# Redesigning a Nanobody Paratope Against a RelE/ParE Family Toxin

The target was a type II toxin-antitoxin system toxin of the RelE/ParE family from *Rhodococcus*; the sequence shown may be one domain of it. In nature, such toxins are held in check by a partner antitoxin. The binder was a nanobody, a single antibody domain that grips its target mainly through three loops, CDR1, CDR2 and CDR3.

Target sequence: MIESFADKETERVFHRQFSKKLPQDIQRIARRRLLLVDAATDINDLRVPPGNRLEKLAGDRAGQYSVRINDQYRICFTWRTTAAYNVEITDYH

Starting nanobody: EVQLVESGGGLVQAGESLRLSCAASGSTFGIELMGWYRQPPGKQREGVAAINSDGRTDYAESVKGRFAISKANAKNTVYLQMNSLRPEDTAVYYCKVFVGGKFYWGQGTQVTVSS

Predicted starting complex, target first:
Amino acid sequence: MIESFADKETERVFHRQFSKKLPQDIQRIARRRLLLVDAATDINDLRVPPGNRLEKLAGDRAGQYSVRINDQYRICFTWRTTAAYNVEITDYH
Amino acid sequence: EVQLVESGGGLVQAGESLRLSCAASGSTFGIELMGWYRQPPGKQREGVAAINSDGRTDYAESVKGRFAISKANAKNTVYLQMNSLRPEDTAVYYCKVFVGGKFYWGQGTQVTVSS
Repeated sequence: MIESFADKETERVFHRQFSKKLPQDIQRIARRRLLLVDAATDINDLRVPPGNRLEKLAGDRAGQYSVRINDQYRICFTWRTTAAYNVEITDYH
Repeated sequence: EVQLVESGGGLVQAGESLRLSCAASGSTFGIELMGWYRQPPGKQREGVAAINSDGRTDYAESVKGRFAISKANAKNTVYLQMNSLRPEDTAVYYCKVFVGGKFYWGQGTQVTVSS
């Protein structure tokens, strides 16, 4: 379950609203991934599909997880118990 | 709700093949994703393969070229063909579906690959 977003553009995409600030071609795929994050009640729910590339992040993002949108973009979030917090679509290049 | 029934697991020798099946029943209208994950002994669960409603497939790197996922749309059934099995493929394999905004999974089927 998503309890919070880190930015307006991610929240807009989740609610089927077009974002002018994000590439148009990733927004449908990004929303599909966000729906999976919202449906999850256990972090391991996100290990399928394998293409999510679920990863526990290190360094400056220690304590966060990410799921992949494409080679350039990911969804990053903090996971607590059954919910995702500070969910954001992140430029990962 | 949705019930999932896995079958086809068993004991085989390295290099042999198995075919897993998973049939979904109940409220199965609009299945968006069907797939498999596995839990090796003493390890975390890991994703294996998935297929979308549009037929697009996705595989873990460790199984690409050896495993093939397919589905029978009319039967709400997903298959996992597992070729060239290795001892490290030993795990409980779970079928998973995403439908109606929720994840569902089955009870799992044991696959054991001896060297």

Residues are numbered sequentially along each chain as shown, not by an antibody numbering scheme. No binding was measured for this document: the structures and the effects described are all computed predictions.

## The site and the starting interface

The modelled site on the target combined several kinds of surface. One helix carried a row of arginines, R28, R31, R32 and R33, and continued into a greasy patch formed by L35, L36 and A39. Nearby lay two acids, D42 and D45. Beyond them ran a stretch of V48, P49, P50 and G51, flanked by the basic residues R47 and R53.

The starting nanobody met this surface with all three CDRs and part of its framework. In CDR3, F98 and F103 sat against L36 and A39 of the target, while K96 formed a salt bridge with D45. In CDR2, A50 rested on P49, and D58 touched P50 and hydrogen-bonded to the backbone of G51. L33 in CDR1 covered V48 and P49. From the framework, Y37 reached V48, and R45 paired with D42.

Each step below made one substitution in the best design so far and was judged against that design.

## Step 1: K96->D

K96 sat in CDR3, where its positive charge formed a salt bridge with the target's D45. The substitution replaced that lysine with aspartate, reversing the charge. The predicted effect was negative, and the starting design was kept. The model gave no reliable placement for the variant, so its new contacts could not be read. A likely reason is charge: an acid facing D45 would be expected to repel it where the lysine had attracted it.

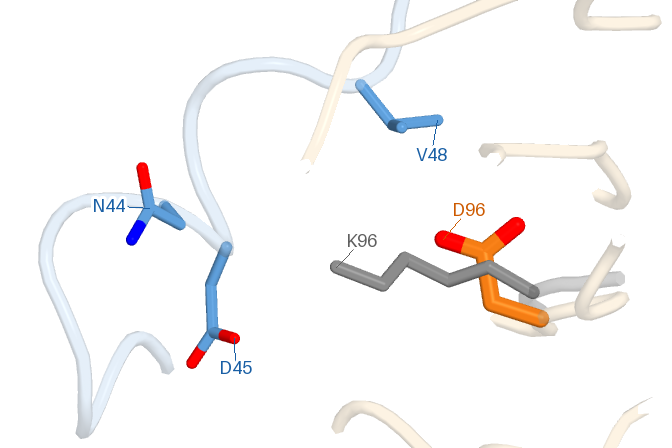
K96->D in CDR3 near the target's N44, D45 and V48, with the old side chain in gray, the new one in orange and the target's residues in blue. Throughout, dashed lines are the polar contacts of just the one model drawn; some don't hold up in repeat predictions, and the text doesn't count them.

## Step 2: K96->L

The same lysine, still paired with D45, was next replaced by leucine, which is uncharged and greasy. This time the predicted effect was positive, and the leucine variant became the best design so far. L96 gave up the salt bridge and settled against the target's V48. Elsewhere, the binder's R45 now formed a salt bridge with D45, and W105 also touched that acid. There were losses too: L33 no longer touched V48, A50 let go of P49, and D58 lost its hydrogen bond to the backbone of G51. The gain probably reflects a nonpolar side chain suiting a nonpolar neighbor.

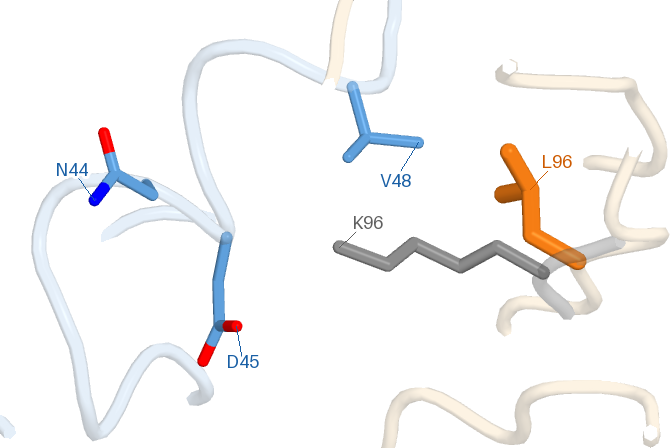
K96->L in CDR3, shown with the target's N44, D45 and V48.

## Step 3: G101->I

G101, also in CDR3, had no side chain to offer and made only slight contact with the target's A39. Isoleucine put a branched, greasy side chain there. The predicted effect was strongly negative, so the design carrying L96 stayed in place. No trustworthy pose emerged for the variant, and the contacts do not explain why the drop was so large.

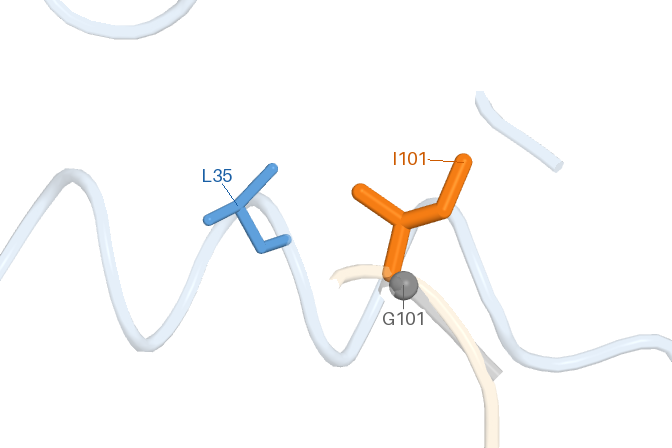
G101->I in CDR3, shown with the target's L35.

## Step 4: Y59->W

Y59 lay in CDR2, at the margin of the interface, where it grazed the target's P50. Tryptophan kept the aromatic character and added size. The predicted effect was close to nil, and the best design so far did not change. W59 still only skimmed P50, now with a light touch on R53. Other parts of the binder shifted: Q44 gained a hydrogen bond with the target's R47, and D54 a salt bridge with R28. None of this moved the ranking, perhaps because the larger ring found little additional surface to cover.

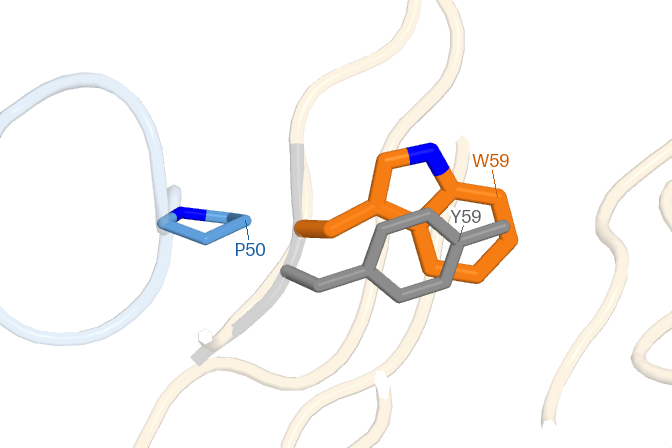
Y59->W in CDR2, shown with the target's P50.

## Step 5: D58->L

D58, in CDR2, rested against the target's G51. Leucine is similar in size to aspartate but carries no charge and cannot form hydrogen bonds through its side chain. The predicted effect was strongly negative, and the substitution was not carried forward. The variant had no dependable pose, so its contacts remain unknown. The loss of the acid's negative charge is a plausible cause, given the basic residues in this part of the target.

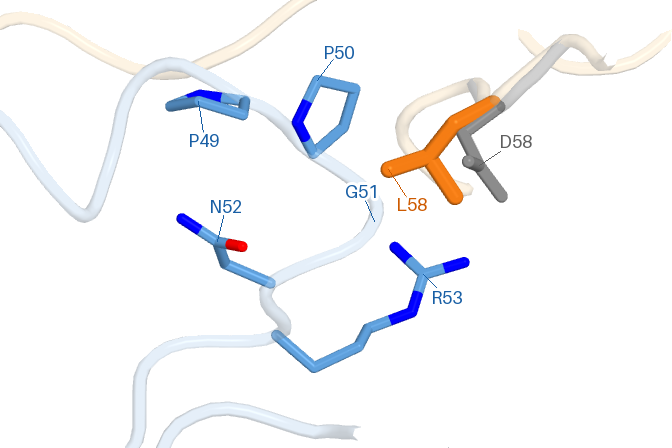
D58->L in CDR2, with the variant laid onto the earlier design's pose, near the target's P49, P50, G51, N52 and R53.

## Step 6: F103->Y

F103 in CDR3 pressed its ring against L36 and A39 in the target's greasy patch. Tyrosine retained the ring and added a hydroxyl group. The predicted effect was neutral, and phenylalanine stayed in the best design so far. Y103 held on to L36 and A39, extended to A40, and formed a hydrogen bond to the backbone of L36. These additions brought no predicted advantage, though the preserved aromatic ring may explain why nothing was lost.

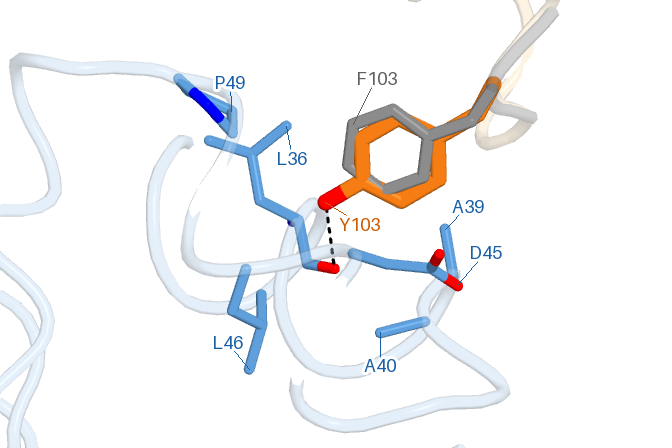
F103->Y in CDR3, shown with the target's L36, A39, A40, D45, L46 and P49.

## Step 7: D58->I

Position 58 was revisited, with the aspartate again sitting against G51 of the target. Isoleucine offered another greasy side chain, this one branched close to the backbone. Once more the predicted effect was strongly negative, and D58 was retained. The computed structure was too uncertain to show what the isoleucine touched. As with leucine, the missing negative charge is a reasonable suspect.

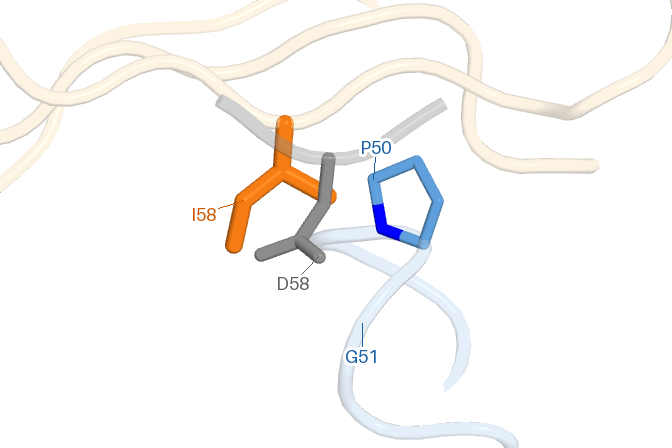
D58->I in CDR2, shown with the target's P50 and G51.

## Step 8: K102->M

K102 in CDR3 made only a glancing contact with the target's A39. Methionine is also long and flexible, but it is uncharged. The substitution had essentially no predicted effect, and the lysine remained. M102 made no lasting contact with the target at all. A side chain that contributed so little could probably be exchanged at little cost.

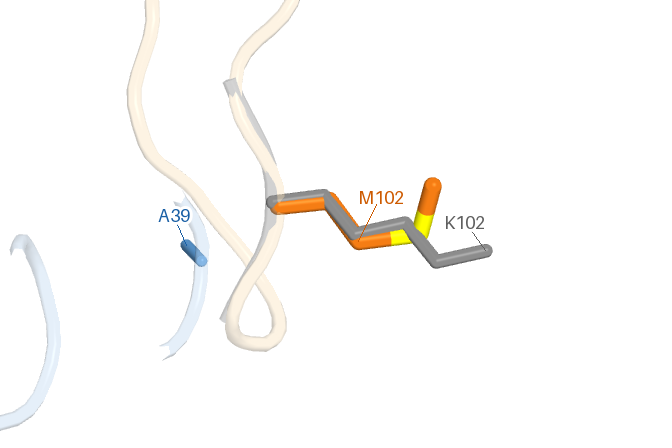
K102->M in CDR3, shown with the target's A39.

## Step 9: D58->N

This step tested position 58 with a much closer relative of aspartate. Asparagine has nearly the same size and shape and remains polar, but it lacks the negative charge. D58 was still in contact with G51 beforehand. The predicted effect was strongly negative here as well, and the best design so far was left unchanged. No confident placement was available for N58. Because asparagine removes the charge while keeping most of the size and polarity, the result strengthens the inference that the charge itself matters.

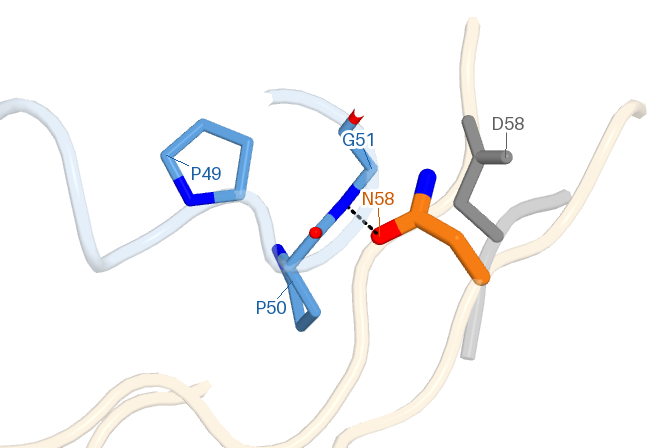
D58->N in CDR2, shown with the target's P49, P50 and G51.

## Step 10: F29->S

F29 belonged to CDR1 but had no stable contact with the target. Serine replaced its large aromatic ring with a small polar side chain. The predicted effect was neutral, and F29 was kept. S29 did not reach the target either, which fits the lack of change: the position appears to lie outside the working interface.

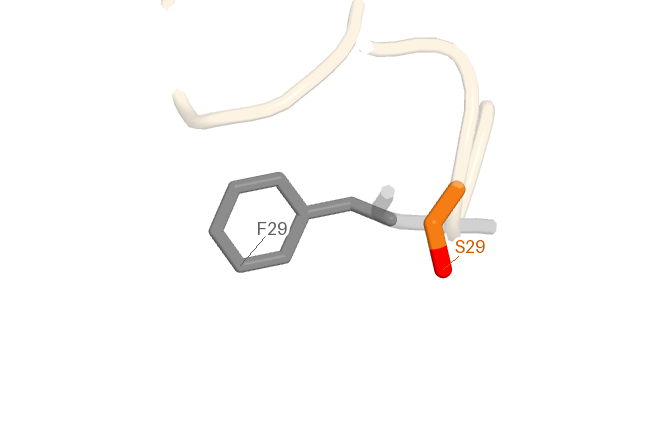
F29->S in CDR1, where no target residue is close enough to be drawn.

## Step 11: A50->K

A50 in CDR2 was a small residue resting on the target's P50. Lysine introduced a long, positively charged side chain. The predicted effect was strongly negative, and alanine stayed. The model did not commit to a pose for the variant. The small alanine may have suited a close approach to the prolines that a long, charged side chain would disturb.

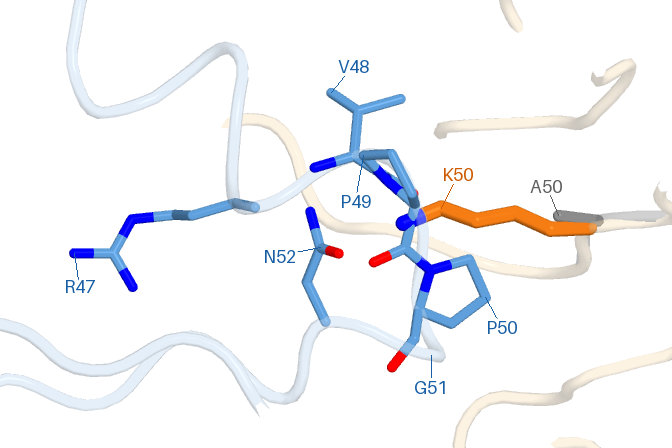
A50->K in CDR2, with the variant laid onto the earlier design's pose, near the target's R47, V48, P49, P50, G51 and N52.

## Step 12: N52->Q

The binder's N52, in CDR2, only brushed the target's R32. Glutamine carries the same amide group on a slightly longer side chain. The predicted effect was neutral, so N52 was retained. Q52 also did no more than brush R32. Around it, Q44 gained a hydrogen bond with R47, R45 a salt bridge with D42, and A50 a contact with P49, while D58 lost G51 and W105 lost V48. The small increase in length evidently did not give this position a larger role.

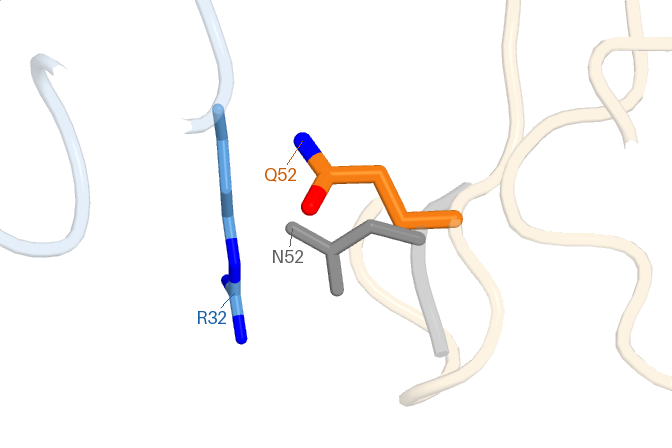
N52->Q in CDR2, shown with the target's R32.

## Step 13: F103->Q

F103 was tested again while it lay against L36 and A39. Glutamine exchanged the aromatic ring for a flexible polar side chain. The predicted effect was strongly negative, and phenylalanine was kept. The variant's pose could not be trusted, so its contacts cannot be described. A polar side chain is probably a poor partner for this greasy patch; tyrosine, which kept the ring, had been tolerated.

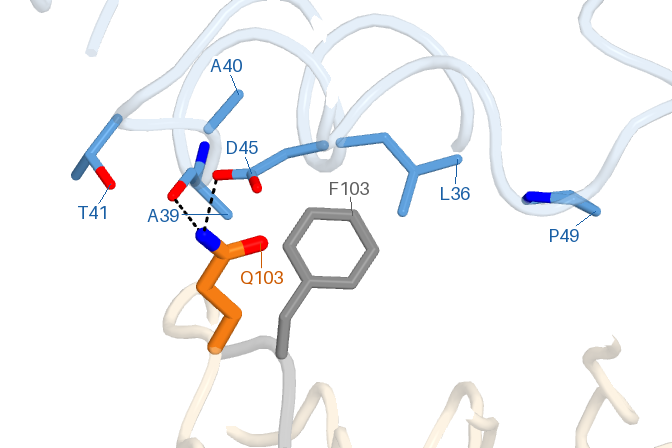
F103->Q in CDR3, shown with the target's L36, A39, A40, T41, D45 and P49.

## Step 14: N52->W

The binder's N52, with its faint touch on R32, was now replaced by tryptophan, a much larger aromatic residue. The predicted effect was positive, and W52 entered the best design so far. The new ring lay against the target's R32, L36 and P49, joining basic and greasy parts of the site. A50 also regained contact with P49, and E61 formed a salt bridge with R53, while W105 lost V48. The broad aromatic surface likely accounts for much of W52's added contact, something the small step to glutamine had not provided.

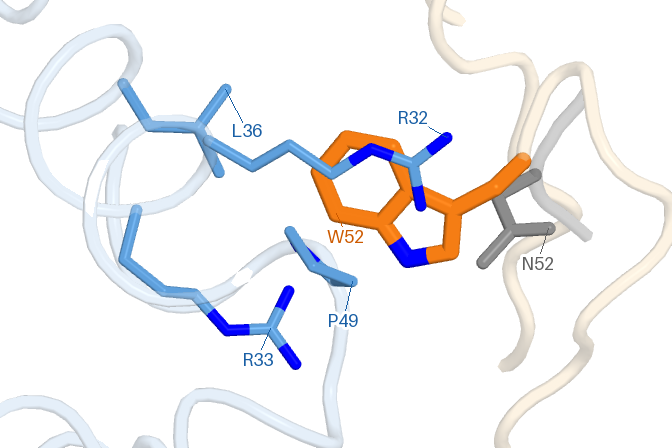
N52->W in CDR2, shown with the target's R32, R33, L36 and P49.

## Step 15: G101->R

G101 still had only a slight contact with A39. Arginine gave the position a long side chain with a positive charge. The predicted effect was positive, and this variant became the best design so far. R101 rested against the target's L35, although its charge also came near that of R31, which is normally unfavorable. Q44 gained a hydrogen bond with R47, and R56 moved near R32, another pairing of like charges. The contact with L35 may have outweighed the repulsion, but since isoleucine had failed here, added bulk alone is not a sufficient explanation.

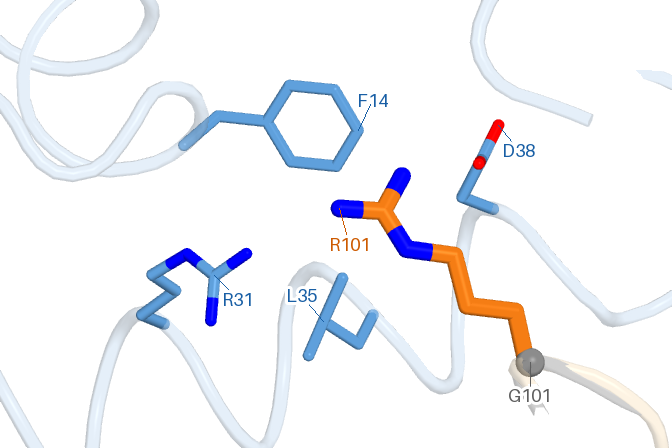
G101->R in CDR3, shown with the target's F14, R31, L35 and D38.

## Step 16: D54->G

D54 in CDR2 formed salt bridges with the target's R28 and R32. Glycine removed the side chain, and its charge, altogether. The predicted effect was neutral, and D54 remained. G54 made no steady contact with the target, F103 gained one with A40, and the binder's R56 no longer sat near R32. Relief from that like-charge pairing may have offset the lost salt bridges.

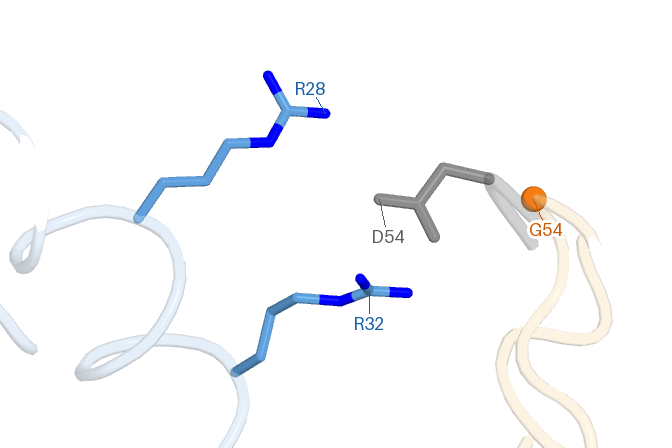
D54->G in CDR2, shown with the target's R28 and R32.

## The best design

The best design overall came from step 15. It differed from the starting nanobody by three substitutions, K96->L, N52->W and G101->R, and its predicted improvement over the start was large. The modelled interface itself was only moderately confident.

Final nanobody: EVQLVESGGGLVQAGESLRLSCAASGSTFGIELMGWYRQPPGKQREGVAAIWSDGRTDYAESVKGRFAISKANAKNTVYLQMNSLRPEDTAVYYCLVFVGRKFYWGQGTQVTVSS

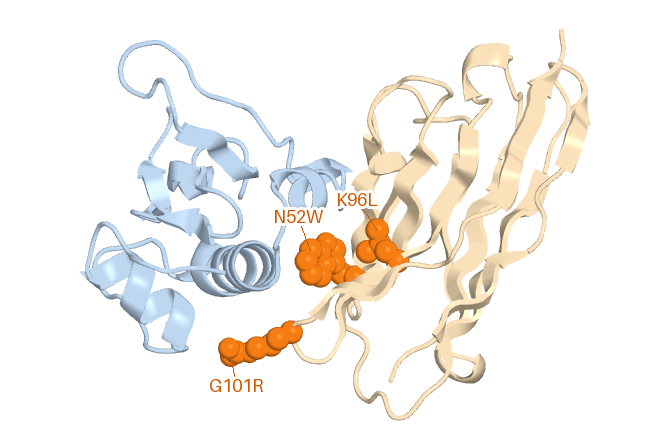
The whole final complex, with the target in pale blue, the binder in pale orange and the side chains that differ from the start as orange spheres.

## What this target wants from a binder

The predictions favor a binder that covers the target's greasy patch and the neighboring valine and prolines, while keeping an acid beside G51.

In CDR3, position 103 calls for an aromatic ring against L36 and A39: phenylalanine and tyrosine ranked alike, whereas glutamine fell far behind. Position 96 favored greasy leucine near V48 over lysine, and aspartate, close to the target's D45, did worse than lysine. Position 101 accepted arginine and rejected isoleucine, for reasons the contacts leave open. F98 also covered the greasy patch, but it was never varied.

In CDR2, position 58 should remain aspartate: leucine, isoleucine and asparagine were all strongly unfavorable, which points to a need for negative charge. Position 52 benefited from a broad aromatic side chain, while a modest polar extension added nothing. Position 50 is best left small, since a long, charged lysine was predicted to be very harmful.

Other positions offered little leverage. The changes tried at 29, 59 and 102 were neutral, and so was removing D54, despite its salt bridges. A visible contact is therefore not proof of a large contribution. The main things to avoid are losing the acid at 58, losing the ring at 103, and placing a long charge at 50.